Interviewer: The target is a TfoX N-terminal domain-containing protein from Bacillaceae. Its site combines several strands with neighbouring loops, and the binder is a nanobody, numbered sequentially along the chain.

Target: MEGTIERFESLRTELINHYEATKGSIFGHKGLKVQGKVFVFYNEPNIVVKLKSDDVVRALKLNGAKNFDPMGGKPMREWVEIPYGDHQQWFEYSLKGMAYVKSLLKK

Starting nanobody: QVQLQESGGGLVQAGGSLRLSCTASGRTSSINMMGWFRQAPGKEREFVATVELDTGYEDYADSVKGRFTISRDNAKNTVYLQMNSLKPEDTAVYYCAARALVDIVRRKFEVYWGQGTQVTVSS

Backbone model:
């Protein structure tokens, strides 16, 4: 409990200070944007990252990872929840998400 | 705490178009997503489309991509479903859904449902 939100805030600070990220939100959750589009957000006790298809396949192999399903009827195919138990992977997957979202903006 | 009112259902011939509306009332400032699900007789309710209200992020079921478009008017707390190229298999009761933050401290969300509107597509 104590480590989960603080781990996300540390990730947030690193990505803002040393990468292109800015504060943002989506689906009612606080997160990070790159060039105006959210690529990662916090859903206690997980992060949720937007990933290209091959990275989705890889991320879903992490223990406890699953697609985000906010309405309880259809998991969102490009958004993967990565639990705190895999928090050592959070930075790597956040960078993959940032790169993917940037690629969609063609800038 | 959130009430949803659907409208726009009806009878239409295959290949035709129909536009559904859903207006939210009550604690609407807490709503972060709205969307549409449908249920045909004898089947489970299935996802149709959603939109995230702050960003405009849209998602669609594969069966409706290219034919259905979700849109919103945030000032009116309303979402629309434009349904084009309708097929008999689109026949169902269409339900509006809204996801709202109901406990900011615990980060608890709830999904609210409308009563549904019938769409019937005849061949």
């Amino acid at each position: 409990m104590e480590g989960t939100i603080e781990r996300f805030e540390s990730l947030r600070t690193e990505l803002i200070n040393h990468y292109e990220a800015t504060k943002g939100s989506i689906f009612g959750h606080k997160g990070l944007k790159v060039q105006g589009k959210v690529f990662v957000f916090y859903n206690e006790p997980n992060i949720v990252v937007k990933l290209k298809s091959d990275d989705v396949v890889r991320a879903l192999k992490l223990n406890g990872a699953k697609n985000f399903d906010p309405m309880g009827g259809k998991p969102m195919r490009e958004w993967v929840e990565i639990p705190y138990g895999d928090h050592q992977q959070w930075f790597e997957y956040s960078l993959k998400g940032m790169a993917y979202v940037k690629s969609l903006l063609k800038k | 705490q959130v009430q949803l009112q659907e409208s726009g259902g009806g009878l239409v011939q295959a290949g035709g178009s129909l536009r559904l509306s859903c207006t939210a009332s009550g604690r609407t400032s807490s709503i972060n997503m709205m969307g549409w699900f449908r249920q045909a007789p004898g089947k489970e309710r299935e996802f149709v489309a959603t939109v995230e209200l702050d960003t405009g992020y849209e998602d669609y079921a594969d069966s409706v991509k290219g034919r259905f478009t979700i849109s919103r008017d945030n000032a009116k707390n309303t979402v629309y479903l434009q349904m084009n190229s309708l097929k008999p298999e689109d026949t169902a009761v269409y339900y509006c859904a809204a996801r709202a933050l109901v406990d900011i401290v615990r980060r608890k969300f709830e999904v609210y449902w409308g009563q549904g509107t019938q769409v019937t597509v005849s061949s």

How do they meet?

Designer: Every structure and binding effect here is computed, not measured. Target Phe27 lies against binder Asn32 and Met33 in CDR1 and Glu52 and Tyr57 in CDR2. Target Met71 meets several binder side chains, including Phe37 and Val111. From CDR3, Arg99 hydrogen-bonds to the target backbone at Phe27 and Pro70.

Interviewer: That is our first working design. Does Phe109Glu make it a weaker binder?

Designer: Yes, far weaker in the prediction. Phe109 in CDR3 rests against target Gly28 and His29, while the variant has no reliable placement. Glutamate probably makes a poor cover for a surface suited to a flat ring.

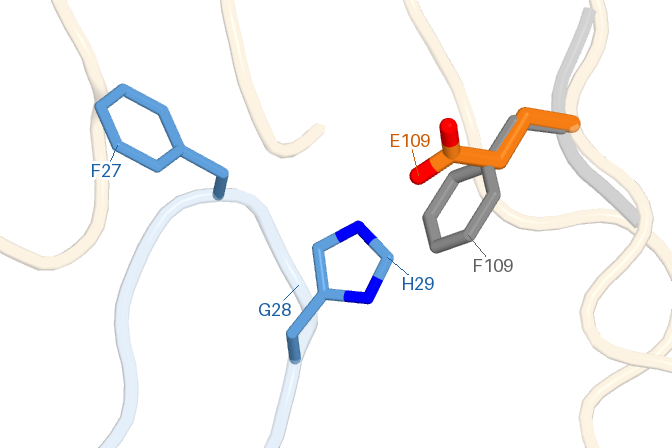
Phe109Glu laid onto the earlier pose, with the old side chain gray, the new one orange, and target Phe27, Gly28 and His29 blue. Each close-up shows one of several predicted models, with close polar atoms joined by dashes; the text follows the consensus of the predictions, so the two can differ.

Interviewer: True or false: compared with the working design, Glu52Tyr changes binding very little.

Designer: True, as modelled. Tyrosine still touches target Phe27 but gives up glutamate's hydrogen bond to that backbone and its contact with target Ile26. The pose shifts, and binder Asn32 bonds to the Phe27 backbone instead, which may compensate. Glu52 stays.

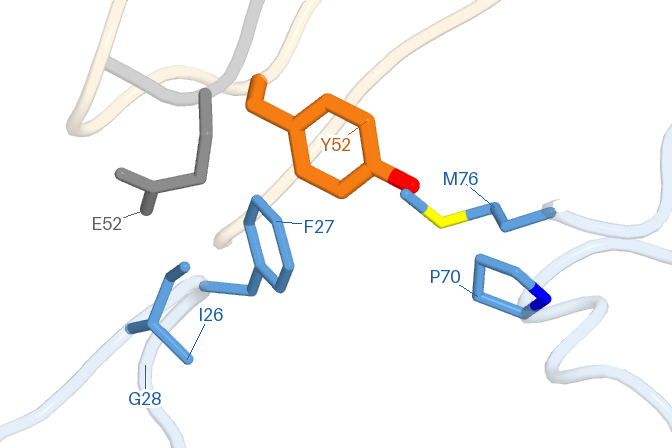
Glu52Tyr beside target Ile26, Phe27 and Gly28.

Interviewer: Tell me whether Arg107Tyr leaves binding better or worse.

Designer: Worse, by prediction. Arg107 in CDR3 hydrogen-bonds to the backbone of target Gly28. A rigid tyrosine may be unable to reproduce that bond, though the variant's pose is too uncertain to tell.

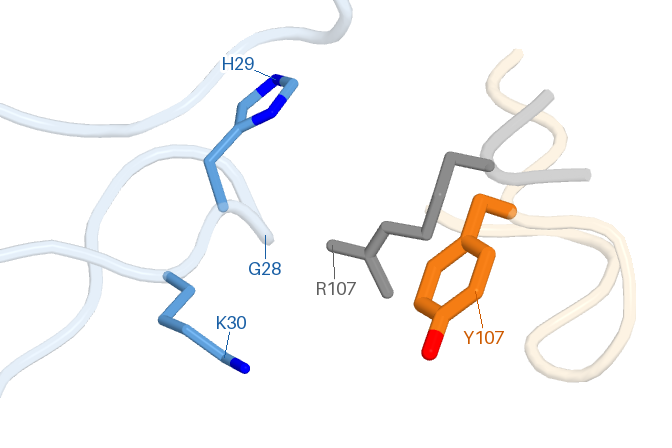
Arg107Tyr near target Gly28, His29 and Lys30.

Interviewer: If Ala97Arg goes in, is the complex more or less stable?

Designer: Less stable, as computed. Ala97, at the base of CDR3, only grazes target Met71. No dependable pose emerges with arginine, which is plausibly too long and charged for the space beside that methionine.

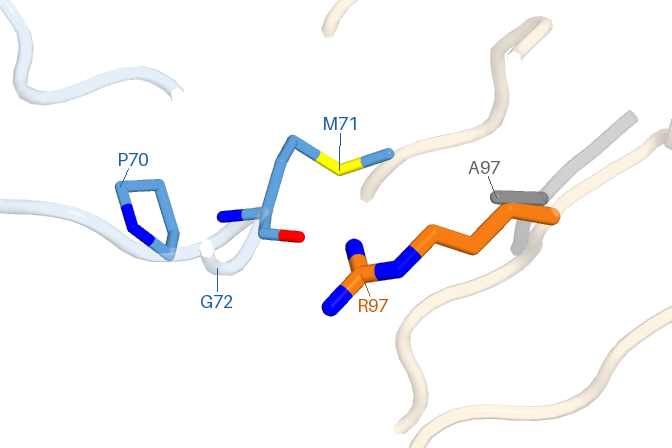
Ala97Arg with target Pro70, Met71 and Gly72.

Interviewer: Does Ala97Asn weaken binding?

Designer: No, predicted binding is about unchanged. Asparagine reaches target Met71 more fully than alanine, but burying a polar amide may offset the added contact. The working design keeps alanine.

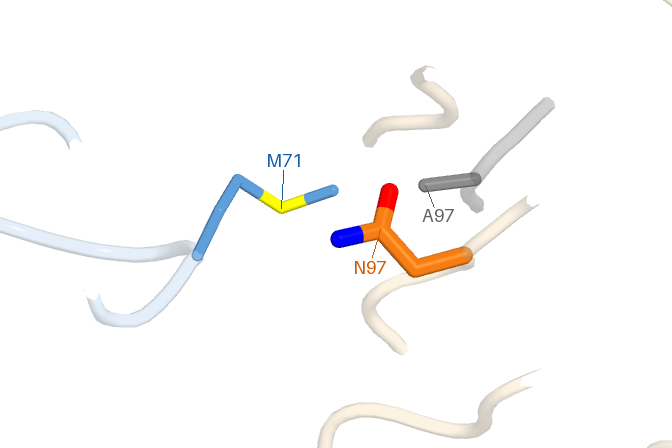
Ala97Asn beside target Met71.

Interviewer: True or false: Phe109Leu makes little difference to binding.

Designer: False; modelled binding deteriorates. The ring that covers target Gly28 and His29 is gone, and the binder's position becomes uncertain. Leucine costs less than glutamate, suggesting that hydrophobicity helps here but aromatic shape matters too.

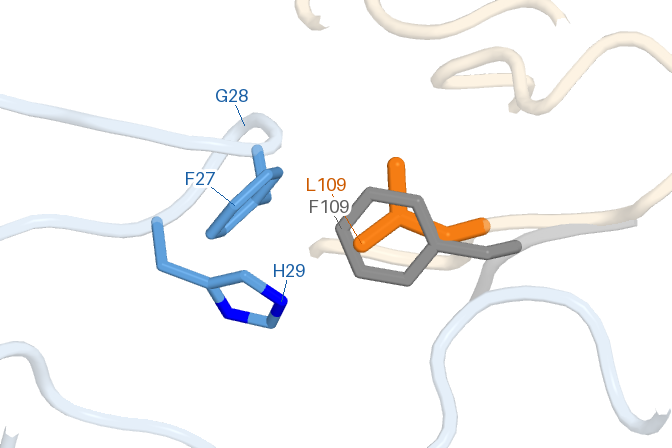
Phe109Leu near target Phe27, Gly28 and His29.

Interviewer: Does Asp59Glu/Ala97Leu bind better or worse than the working design?

Designer: Far worse, in the prediction. Asp59 in CDR2 just brushes target Met76, as binder Ala97 does target Met71. Both replacements are larger, so crowding is possible, but there is no trustworthy pose and neither can be blamed alone.

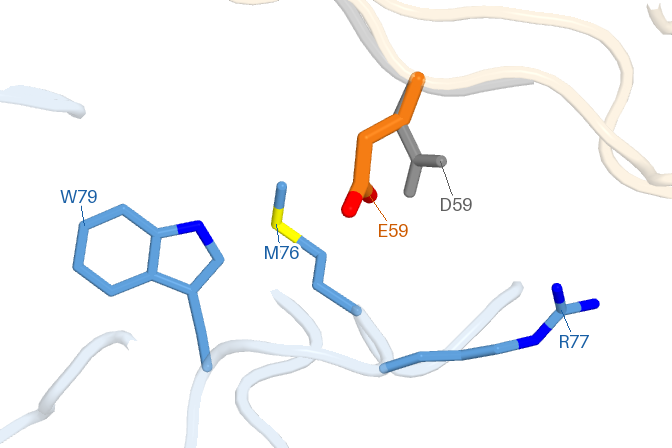
Asp59Glu laid onto the earlier pose, with target Met76, Arg77 and Trp79.

Interviewer: Would Ala97Glu/Phe109His make the complex more or less stable?

Designer: Much less stable, as modelled, with no settled arrangement. One substitution puts a charge where alanine skims target Met71; the other offers target Gly28 and His29 a smaller, more polar ring. Either or both could be responsible.

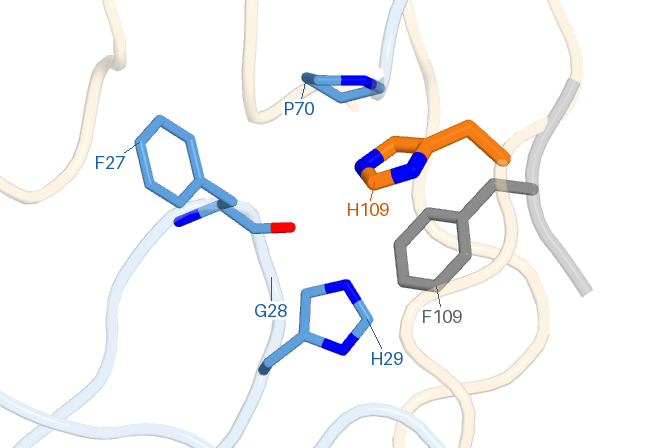
Phe109His overlaid on the earlier pose, with target Gly28, His29 and Pro70.

Interviewer: Does Arg107Asp make this a weaker binder?

Designer: Yes, it is predicted to be far weaker, and it cannot be placed reliably. Aspartate is short and lacks arginine's hydrogen-bond donors, so it probably loses the bond to target Gly28. Charge reversal may explain why it costs more than tyrosine.

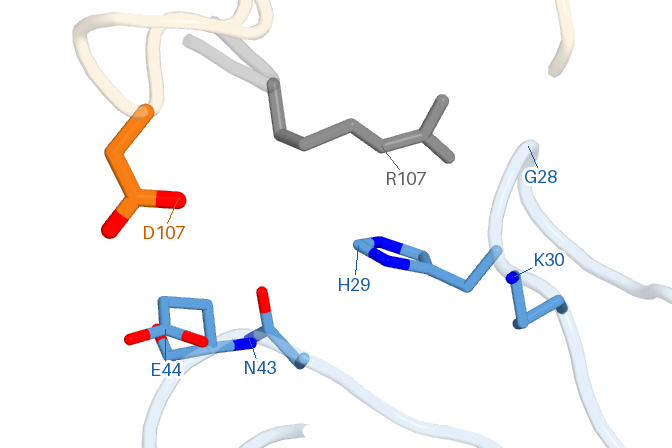
Arg107Asp laid onto the earlier pose, with target Gly28, Lys30 and Glu44.

Interviewer: True or false: Asp59Ala/Ala97Val changes binding very little.

Designer: True, by prediction. Binder residue 59 still only skims target Met76, so its carboxylate appears dispensable. Valine makes fuller contact with target Met71, but the pair brings no net gain and is not kept.

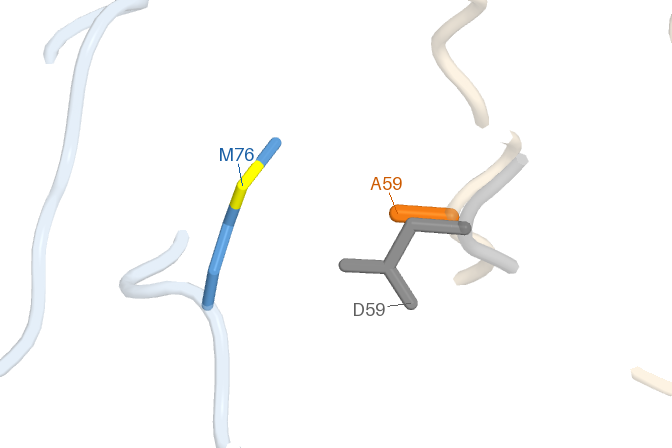
Asp59Ala beside target Met76.

Interviewer: Tell me whether Asp59Tyr leaves binding better or worse.

Designer: Better, as computed. Where aspartate hardly reaches target Met76, tyrosine lies against it and hydrogen-bonds to the backbone of target Pro75 and Arg77. A ring tipped with a hydroxyl seems to suit a loop offering both a greasy side chain and exposed backbone. Tyr59 joins the working design.

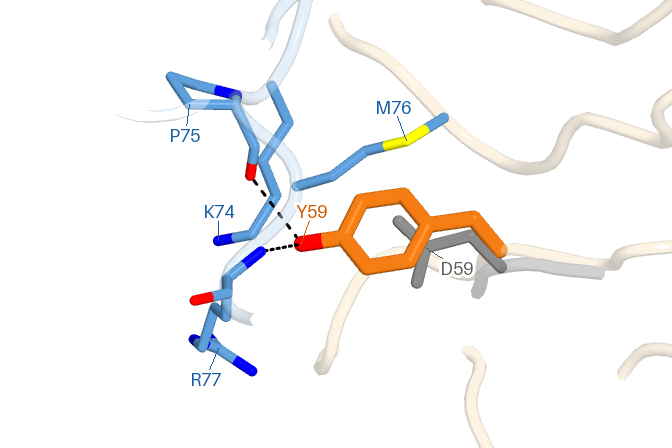
Asp59Tyr with target Lys74, Pro75, Met76 and Arg77.

Interviewer: If Glu52Asp is added, is the complex more or less stable?

Designer: Much more stable in the model, so it is carried forward. Aspartate keeps the contacts with target Ile26 and Phe27, including the backbone hydrogen bond. Binder Asp54 gains a hydrogen bond to target Ser25, and binder Lys65 no longer sits close to the like-charged target Arg77, although binder Thr50 leaves target Met71. The shorter side chain may let CDR2 settle more snugly.

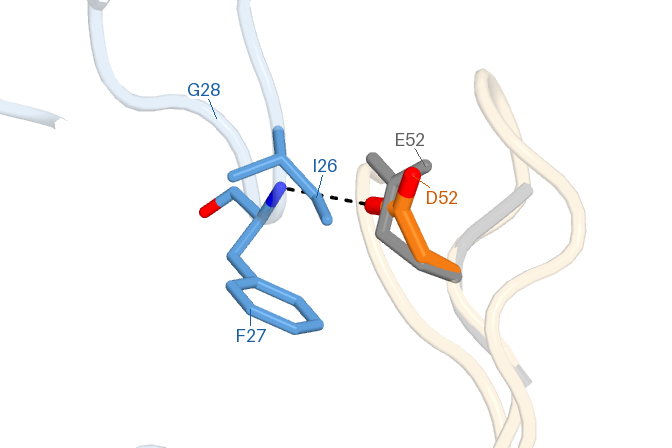
Glu52Asp beside target Ile26, Phe27 and Gly28.

Interviewer: Does Thr55Pro weaken binding?

Designer: Yes, predicted binding is weaker. Like threonine, proline touches target Ile26, but binder Asp54 loses its bond to target Ser25, and binder Phe47 and Tyr59 lose contact with target Gly73 and Lys74, respectively. Proline's constrained backbone may distort CDR2.

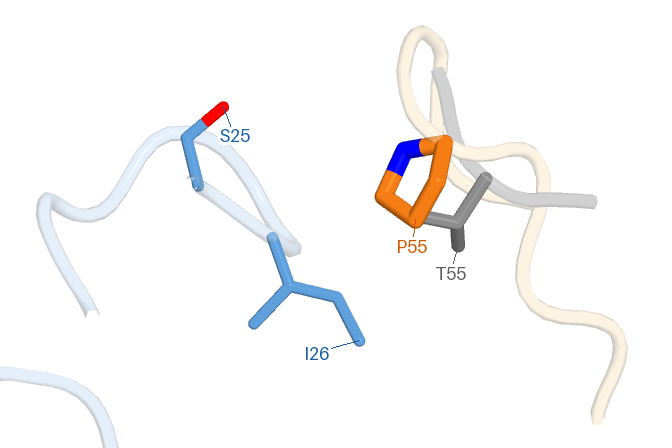
Thr55Pro near target Ser25 and Ile26.

Interviewer: True or false: Tyr59Ala/Arg99Gly has little effect on binding.

Designer: False; computed binding deteriorates sharply, leaving no convincing pose. The pair removes the tyrosine that grips the target loop from Lys74 to Arg77 and the arginine that bridges target Phe27, His29 and Pro70. Their separate costs cannot be read from this variant.

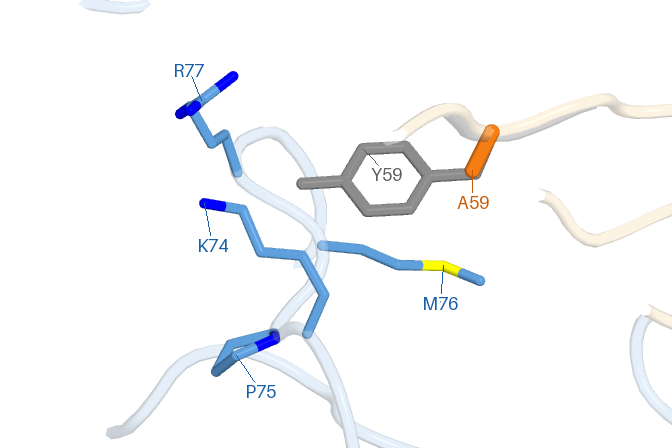
Tyr59Ala laid onto the earlier pose, with target Lys74 through Arg77.

Interviewer: Is binding better or worse with Asp52Leu?

Designer: Far worse, as predicted, and the placement is uncertain. Leucine's side chain cannot make aspartate's hydrogen bond to the target Phe27 backbone. That is probably only part of the reason, since the earlier tyrosine variant tolerates losing the bond, with a shifted pose.

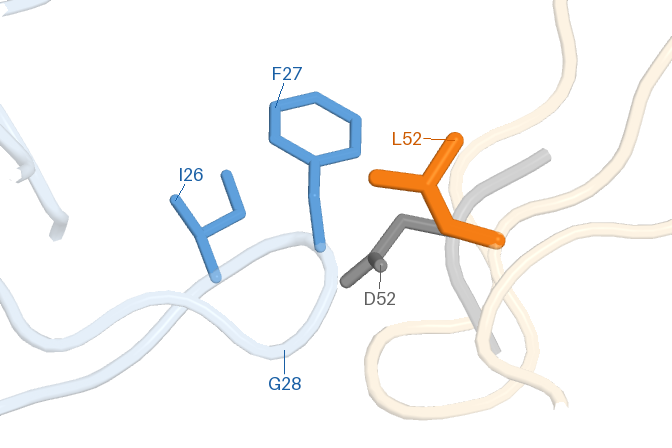
Asp52Leu with target Ile26, Phe27 and Gly28.

Interviewer: Would Met33Leu/Thr55Asp give a more or less stable complex?

Designer: More stable, by prediction, and both enter the working design. Leu33 keeps methionine's contacts with target Phe27 and Pro70 and also reaches Met71. Asp55 still touches target Ile26, and adds a salt bridge to Lys37, plus packing and backbone hydrogen bonds with Lys37 and Val38. Binder Tyr57 picks up target Lys50 and Met76, while some packing at target Gly73 and Pro75 is lost. Charge pairing and hydrophobic fit could both contribute; neither substitution appears alone.

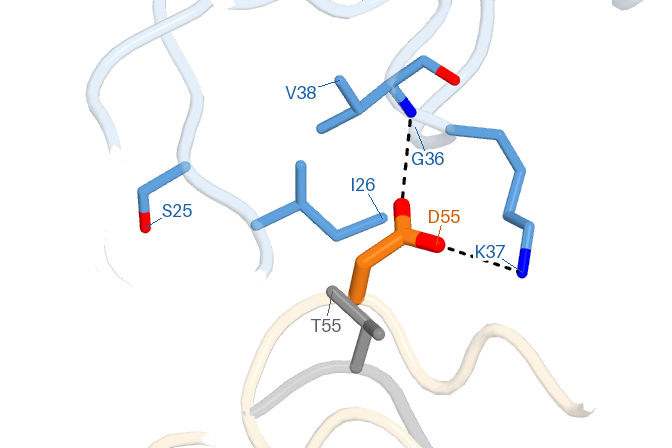
Thr55Asp with target Ile26, Lys37 and Val38.

Interviewer: Does Arg99Ser make the nanobody a weaker binder?

Designer: Yes, far weaker as modelled, with no well-defined pose. Arg99 bonds to the target backbone at both Phe27 and Pro70 while lying against Pro70 and Met71. Serine is presumably too short to span those loops.

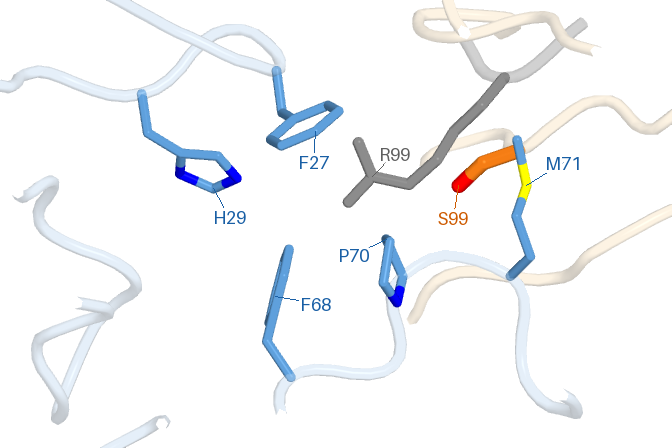
Arg99Ser with target Phe27, Pro70 and Met71.

Interviewer: True or false: Leu33Phe/Arg99Lys changes binding very little.

Designer: False; predicted binding falls steeply, and the new contacts are uncertain. Both original residues meet target Phe27, Pro70 and Met71. Lysine keeps the charge but lacks arginine's forked hydrogen-bonding head, and phenylalanine may crowd leucine's space. Either could account for the loss.

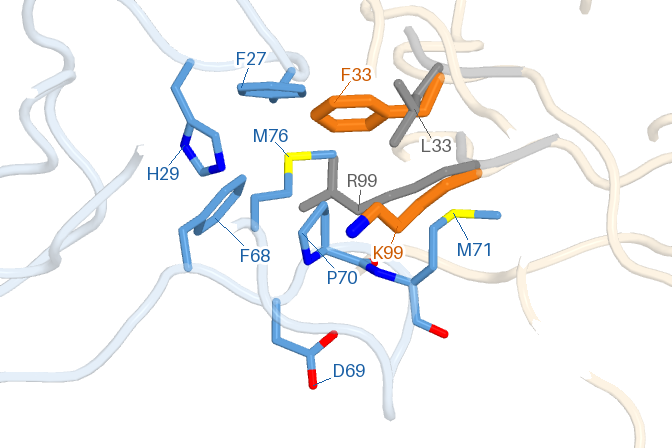
Leu33Phe/Arg99Lys overlaid on the earlier pose, with target Phe27, Pro70 and Met71.

Interviewer: Tell me whether Asp52Glu/Tyr57Glu binds better or worse than the working design.

Designer: Far worse, as computed. Tyr57 contacts target Ile26, Phe27, Lys50, Met76 and Trp79, and hydrogen-bonds to Glu78 and Trp79. Glu57 offers only a salt bridge to Lys50. Binder Glu52 keeps aspartate's contacts, but the bond from binder Asp54 to target Ser25 disappears, and gains elsewhere do not compensate. Losing the ring probably hurts, though this variant also reverses a favorable substitution.

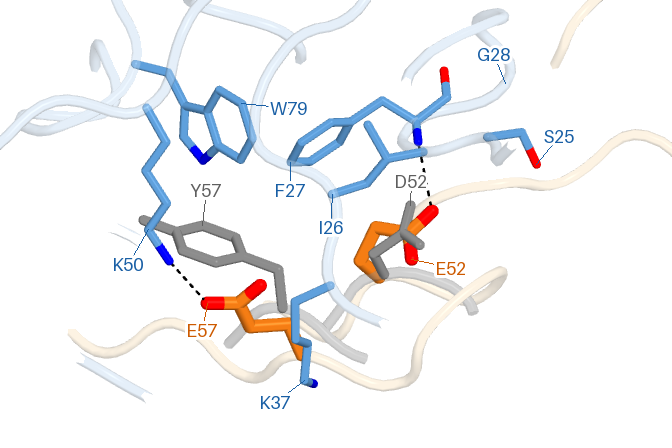
Asp52Glu/Tyr57Glu with target Ile26, Phe27, Lys50 and Trp79.

Interviewer: Which design comes out best overall?

Designer: The one carrying Met33Leu/Glu52Asp/Thr55Asp/Asp59Tyr. It is predicted to bind far better than the starting nanobody, with a confidently modelled interface.

Its sequence: QVQLQESGGGLVQAGGSLRLSCTASGRTSSINLMGWFRQAPGKEREFVATVDLDDGYEYYADSVKGRFTISRDNAKNTVYLQMNSLKPEDTAVYYCAARALVDIVRRKFEVYWGQGTQVTVSS

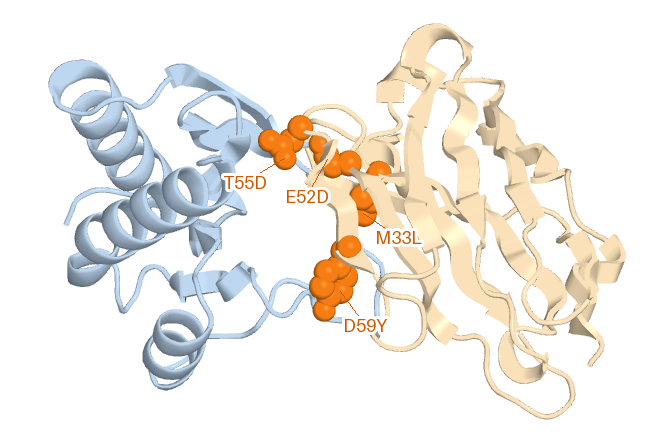
The final complex, with the target pale blue, the binder pale orange, and side chains that differ from the start as orange spheres.

Interviewer: What does this target want from a binder?

Designer: The predictions favor side chains that hydrogen-bond to its exposed loop backbone while covering nearby hydrophobic residues. In CDR2, that means short acids and tyrosines: Asp52 at target Phe27, Asp54 at target Ser25, Tyr57 across target Phe27 and Trp79, and Tyr59 along the target's Met76 loop. Binder Asp55, facing target Lys37, and binder Leu33, against target Phe27, Pro70 and Met71, are favored as a pair.

In CDR3, they favor Arg99 bridging the two target loops and Phe109 over target Gly28 and His29. Binder Arg107 is also worth keeping, since both replacements lower predicted binding, although its initial bond is absent from the final model.

They disfavor shortening binder Arg99, trading Phe109 for leucine or glutamate, and placing leucine at binder position 52, proline at 55 or arginine at 97. Modest extra packing from position 97 brings no predicted gain.